A binder for the heme NO-binding domain-containing protein of Maribrevibacterium harenarium must match two kinds of chemistry at one site. The target's helices present mostly nonpolar side chains, while the neighboring loops mix nonpolar groups with charges and exposed backbone. The problem is to cover the first surface without stranding the polar groups of the second away from water.

The target sequence: MIKMVVALSKLVDVPVDTLVEAFGKHLFGVLISKYPSLAHGKANTLDMLESIDGAVHTEVRKLYPNAELPEFSTQRISSNELTMVYRSKRPFSRLALGLILGCADHFGEAVDVTHTSKDQDSIYLTEFTIRKLS

The starting design, an 87-residue minibinder: DFIEDVIEIVDEANEKLLKIAKKKGSTKEVRKIQRKVLRKLKKPIKRVKKKGNSEESKKILKKLINLLFELEMTFDFVEFVIKLKKQ

All structures and changes in binding described here come from computation, not measurement. The binder's third helix supplies most of the starting interface, with help from its first. Each variant is made from, and compared with, the best design so far, called the template.

## Variant 1: positions 62 and 76

With tyrosine in place of both Lys62 and Asp76, the variant is predicted to bind about as well as the template, which is retained. Tyr62 touches target Asn66 instead of Glu68. Tyr76 keeps target Phe23, reaches Val30 and hydrogen-bonds to Lys34, yet the added contacts bring no net benefit.

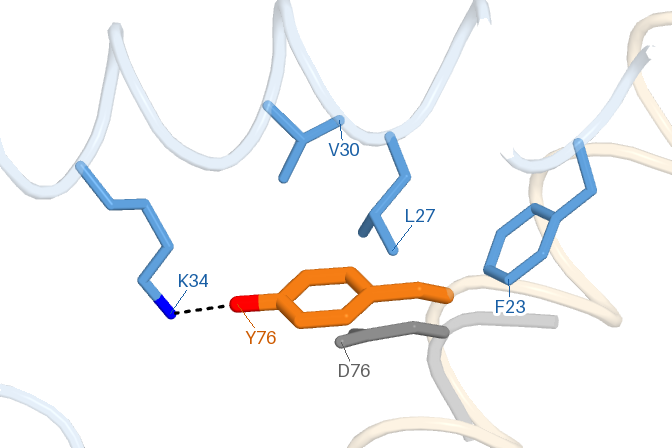
Tyrosine (orange) in place of binder Asp76 (gray), with target Phe23, Leu27, Val30 and Lys34 in blue. Dashes in these pictures mark polar contacts in a single prediction; the text counts only contacts that most of the models share.

## Variant 2: positions 18, 22 and 73

Valine in place of both Leu18 and Lys22, with histidine in place of Met73, makes predicted binding far worse. In the template, Leu18 covers target Met4 and Ala7, Lys22 meets target Leu11, and Met73 lies against target Met1 and Phe23. The variant cannot be placed reliably, but shorter or more polar side chains plausibly cover this nonpolar surface poorly.

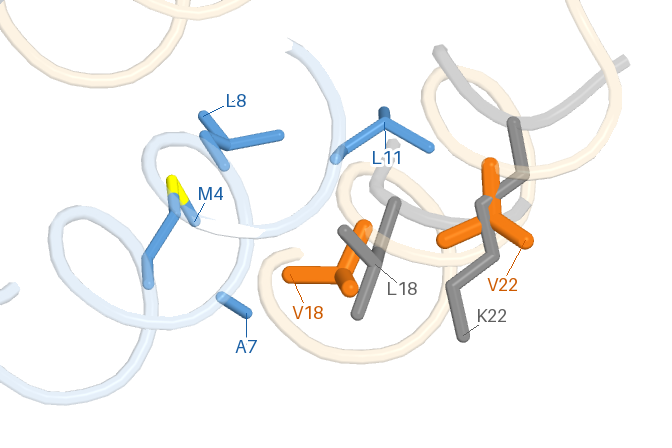
Valine in place of binder Leu18 and Lys22, with target Met4, Ala7, Leu8 and Leu11.

## Variant 3: position 14

Glutamate in place of Asn14 has little computed consequence for complex formation and is not kept. Both side chains rest on target Met4, suggesting that this contact tolerates a negative charge.

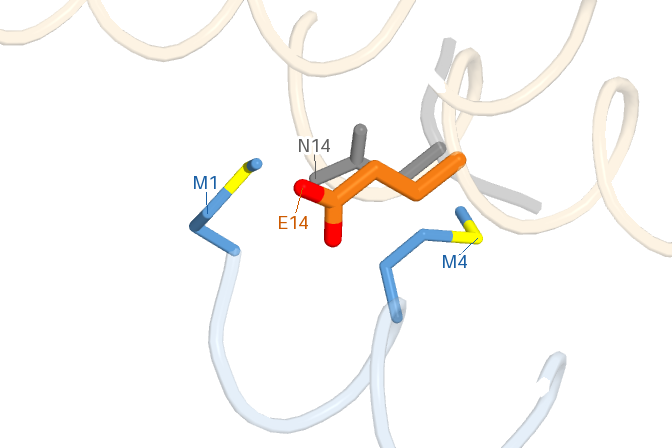
Glutamate in place of binder Asn14, with target Met1 and Met4.

## Variant 4: positions 70 and 77

With aspartate in place of Glu70 and leucine in place of Phe77, predicted affinity rises, and this variant becomes the template. The shorter acid preserves the salt bridge to target Arg90. Leu77 retains target Val5, Leu8 and Phe23 but gives up Leu19. Leucine may fit there more comfortably than a rigid ring, although either substitution could account for the gain.

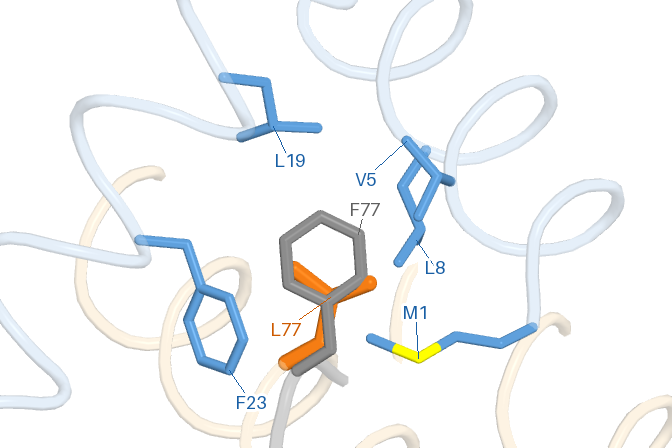
Leucine in place of binder Phe77, with target Val5, Leu8, Leu19 and Phe23.

## Variant 5: position 77

Set against the template, alanine in place of Leu77 gives weaker modelled binding. Its methyl group still touches target Phe23 but no longer reaches Val5 or Leu8, so this nonpolar space is probably underfilled.

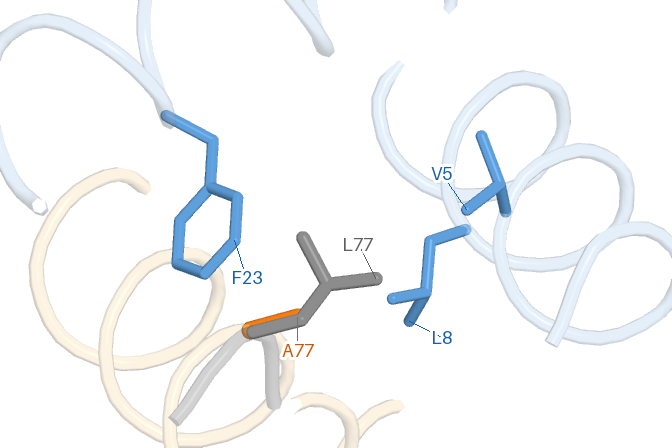
Alanine in place of binder Leu77, with target Val5, Leu8 and Phe23.

## Variant 6: positions 62, 68 and 77

With methionine in place of Lys62, isoleucine in place of Leu68 and glutamine in place of Leu77, the variant is predicted to bind far worse. No dependable model of the complex emerges. Methionine cannot reproduce the template's salt bridge to target Glu68, isoleucine reshapes the side chain facing target Tyr64, and glutamine offers an amide to a nonpolar patch. Any of these may contribute.

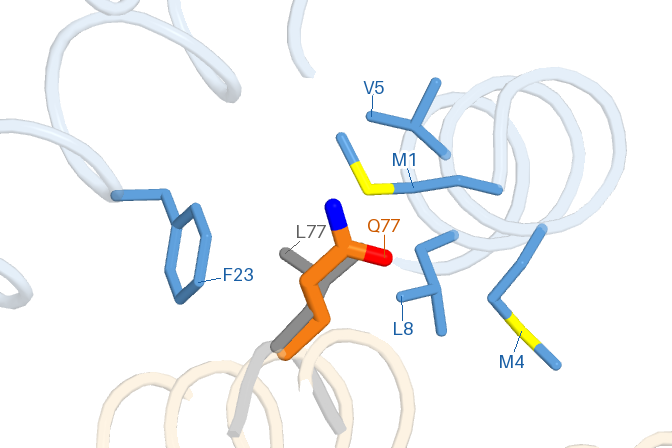
Glutamine in place of binder Leu77, with target Val5, Leu8 and Phe23.

## Variant 7: position 65

Tryptophan in place of Ile65 makes predicted binding better and is carried forward. Both residues lie against Tyr64, Pro65 and Ala67 in a target loop, and the broad indole probably covers them more fully. Binder Lys62 also gains a contact with target Asn66.

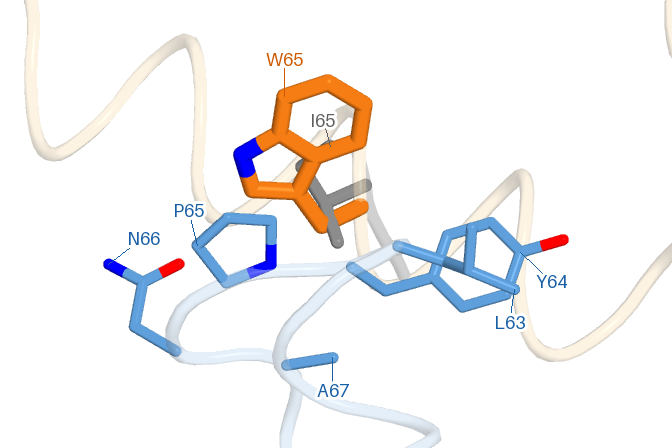
Tryptophan in place of binder Ile65, with target Tyr64, Pro65 and Ala67.

## Variant 8: positions 68 and 80

For tryptophan in place of Leu68 and glutamate in place of Phe80, the computed consequence is a large loss of binding. Leu68 ordinarily meets target Tyr64, and Phe80 covers target Ala22, Phe23 and His26. The variant's placement is uncertain, so crowding at 68 and a poorly solvated charge at 80 remain conjectures.

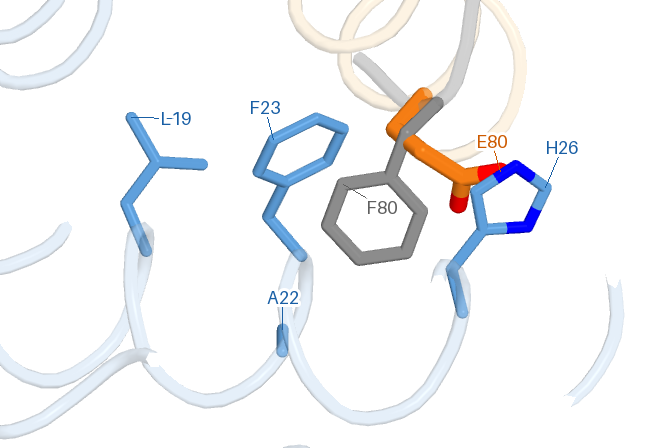
Glutamate in place of binder Phe80, with target Ala22, Phe23 and His26.

## Variant 9: position 80

With valine in place of Phe80, predicted affinity falls. Valine touches the same target residues, Ala22, Phe23 and His26, but presumably buries less surface than the ring. Other contacts shift too, with binder Asp76 moving from target Phe23 to Leu27.

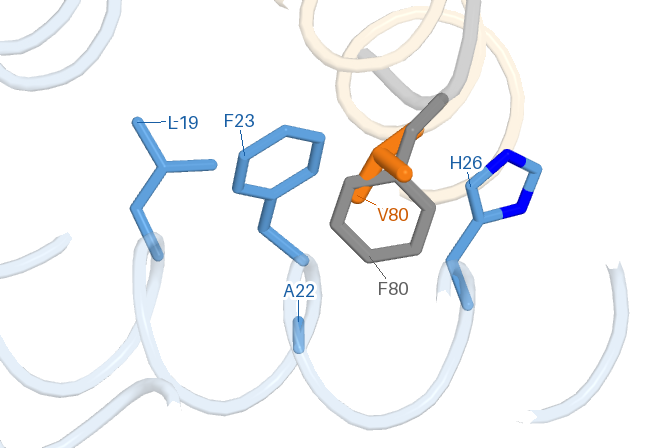
Valine in place of binder Phe80, with target Ala22, Phe23 and His26.

## Variant 10: positions 23 and 62

Arginine in place of both Lys23 and Lys62 gives modelled binding roughly equivalent to the template's, and neither is kept. Position 23 has no persistent target contact in either form. Arg62 stays against target Asn66 and Glu68 without the salt bridge, while the binder's own Asn66 gains a hydrogen bond to that glutamate, perhaps compensating.

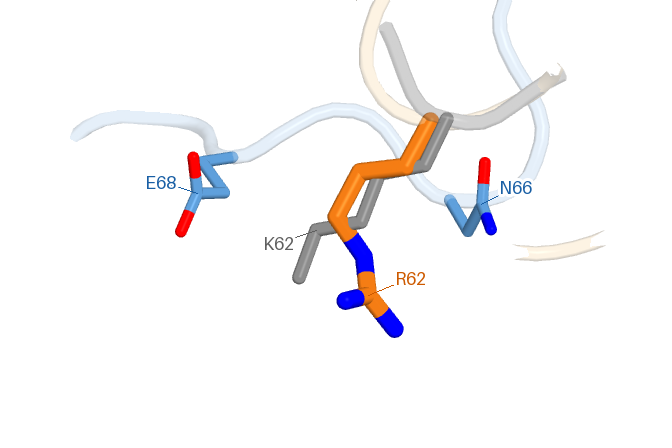
Arginine in place of binder Lys62, with target Asn66 and Glu68.

## Variant 11: positions 14, 72 and 85

With glutamine in place of Asn14, Glu72 and Lys85 alike, the variant is predicted to bind better and becomes the template. Gln14 settles against target Met4, which Asn14 only grazes in the preceding template. Gln72 forfeits a salt bridge to target Lys34 and just brushes Tyr64, while Gln85 loosens the contact with target Val12. These mixed changes do not readily explain the gain.

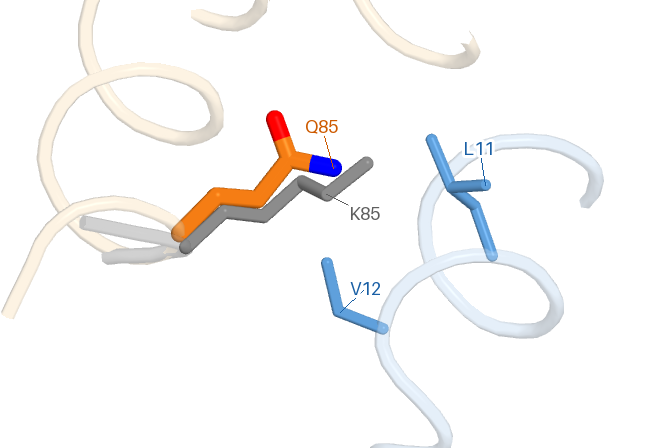
Glutamine in place of binder Lys85, with target Leu11 and Val12.

## Variant 12: positions 69 and 80

Proline in place of Phe69, with tyrosine in place of Phe80, makes predicted binding far worse. Phe69 spans target Val60, Tyr64, Leu69 and Pro70, of which proline keeps only Tyr64. Tyr80 retains its predecessor's partners. Proline, which also lacks the amide hydrogen a helix uses, is the likelier cause, though its effect is not isolated.

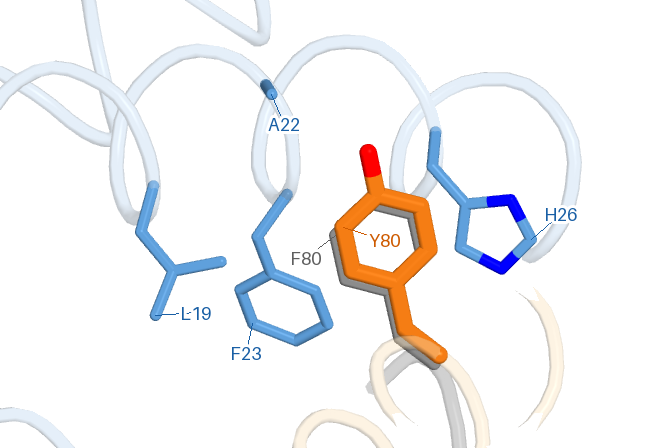
Tyrosine in place of binder Phe80, with target Ala22, Phe23 and His26.

## Variant 13: positions 62, 66 and 81

Glutamate in place of Lys62, tryptophan in place of Asn66 and alanine in place of Val81 bring a large computed loss in complex formation. Target Glu68 loses its salt bridge, and its backbone hydrogen bond passes from binder Asn66 to Glu62. Trp66 meets target Leu69 and Arg90, while Ala81 still touches target Leu8. Binder Trp65, Leu68 and Phe69 all lose former partners, suggesting a disturbed fit along the loop.

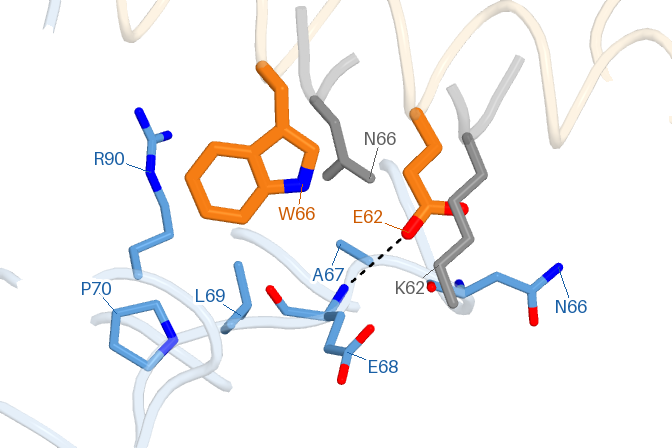
Glutamate in place of binder Lys62 and tryptophan in place of binder Asn66, with target Asn66, Glu68, Leu69 and Arg90.

## Variant 14: position 66

With arginine in place of binder Asn66, expected affinity drops. A salt bridge to target Glu68 replaces the hydrogen bond to its backbone, and binder Phe69 loses target Pro70. The short amide may position the loop more precisely than a flexible charged side chain can.

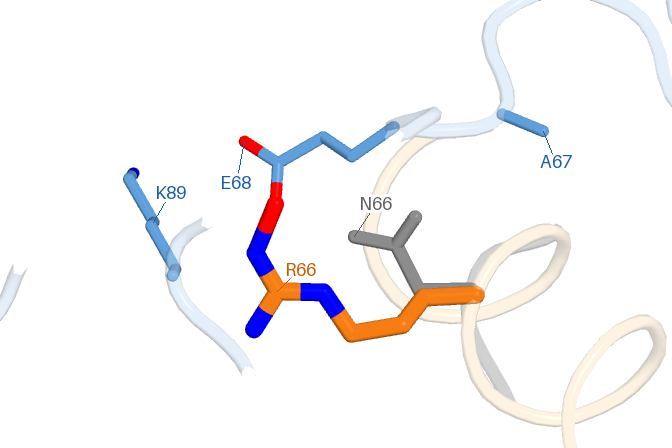
Arginine in place of binder Asn66, with target Ala67, Glu68 and Lys89.

## Variant 15: position 62

Compared with the template, arginine in place of Lys62 leaves modelled binding about equal and is not adopted. Arginine touches target Glu68 but loses both the salt bridge and the contact with target Asn66. New contacts elsewhere, including a hydrogen bond from binder Trp65 to the backbone of target Pro65, may offset this.

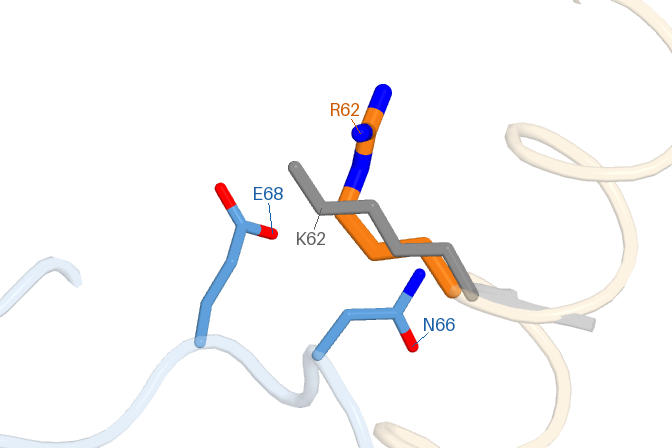
Arginine in place of binder Lys62, with target Asn66 and Glu68.

## Variant 16: position 73

The variant with tyrosine in place of Met73 is predicted to bind worse than the template. Both residues touch target Met1 and Phe23, so the contacts give no explanation. Flexible methionine may simply conform better than a rigid ring with a polar tip.

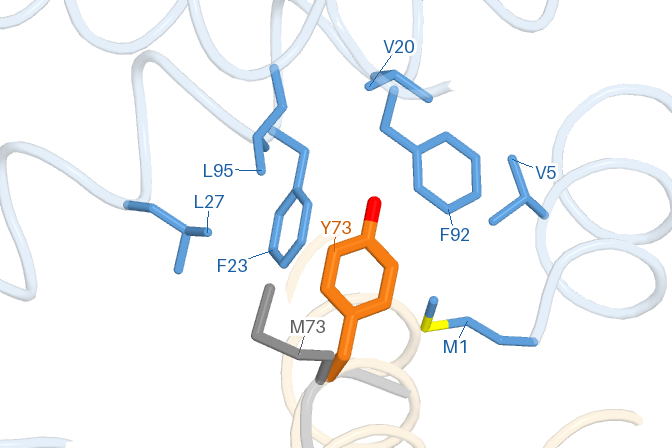
Tyrosine in place of binder Met73, with target residues including Met1, Phe23 and Leu27.

## Variant 17: position 21

Lysine in place of Ala21, on the first helix, makes predicted binding far worse. Alanine only skims target Leu8 and Leu11, whereas lysine rests against Leu8. The space probably cannot accommodate a long, charged side chain, so even a lightly touching residue can matter.

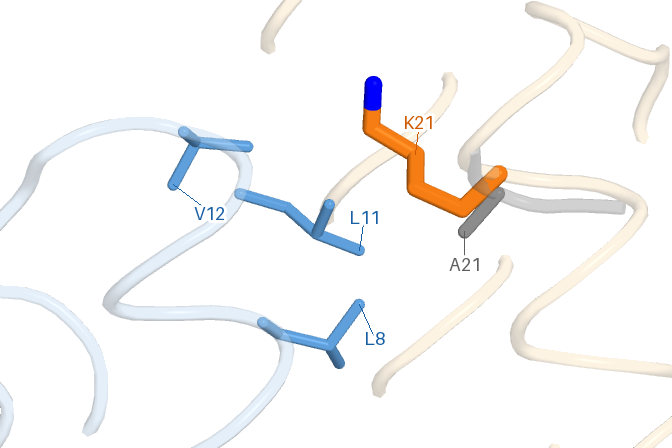
Lysine in place of binder Ala21, with target Leu8, Leu11 and Val12.

## Variant 18: positions 66 and 69

For methionine in place of binder Asn66 and tyrosine in place of Phe69, the computed result is a loss of binding. Met66 touches target Glu68 without the backbone hydrogen bond. Tyr69 keeps target Val60, Tyr64 and Leu69 but loses Pro70. Either change could be responsible.

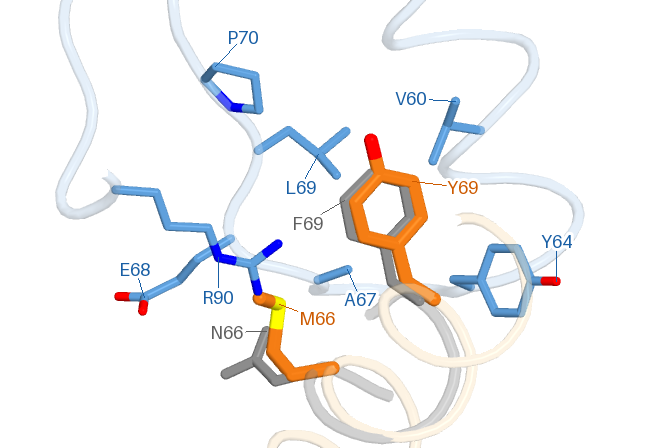
Tyrosine in place of binder Phe69 and methionine in place of binder Asn66, with target Val60, Tyr64, Glu68, Leu69 and Pro70.

## The final design

Variant 11 is the best overall and is predicted to bind far better than the starting design. Its accumulated substitutions give it Gln14, Trp65, Asp70, Gln72, Leu77 and Gln85.

Its sequence: DFIEDVIEIVDEAQEKLLKIAKKKGSTKEVRKIQRKVLRKLKKPIKRVKKKGNSEESKKILKKLWNLLFDLQMTFDLVEFVIKLQKQ

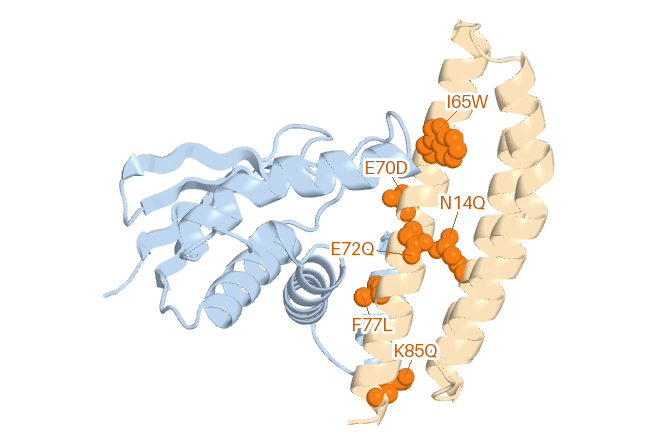
The final complex, with the target pale blue, the binder pale orange and side chains that differ from the start as orange spheres.

Against the target's helices, the predictions favor nonpolar binder residues of well-matched size: flexible methionine at 73, leucine over alanine at 77, and phenylalanine over valine at 80. On the first helix, Gln14 and Leu18 cover target Met4, and position 21 appears to need a small, uncharged residue.

Along the loops, they favor a broad aromatic side chain at binder position 65 and asparagine at 66, bonded to the backbone of target Glu68. The best design also keeps Phe69 against the loop and an acid at 70 paired with target Arg90, while lysine and arginine serve about equally at 62. Overall, the predictions argue against shrinking the central nonpolar residues, bringing charge onto the nonpolar surface or replacing binder Asn66, and probably against proline within the third helix.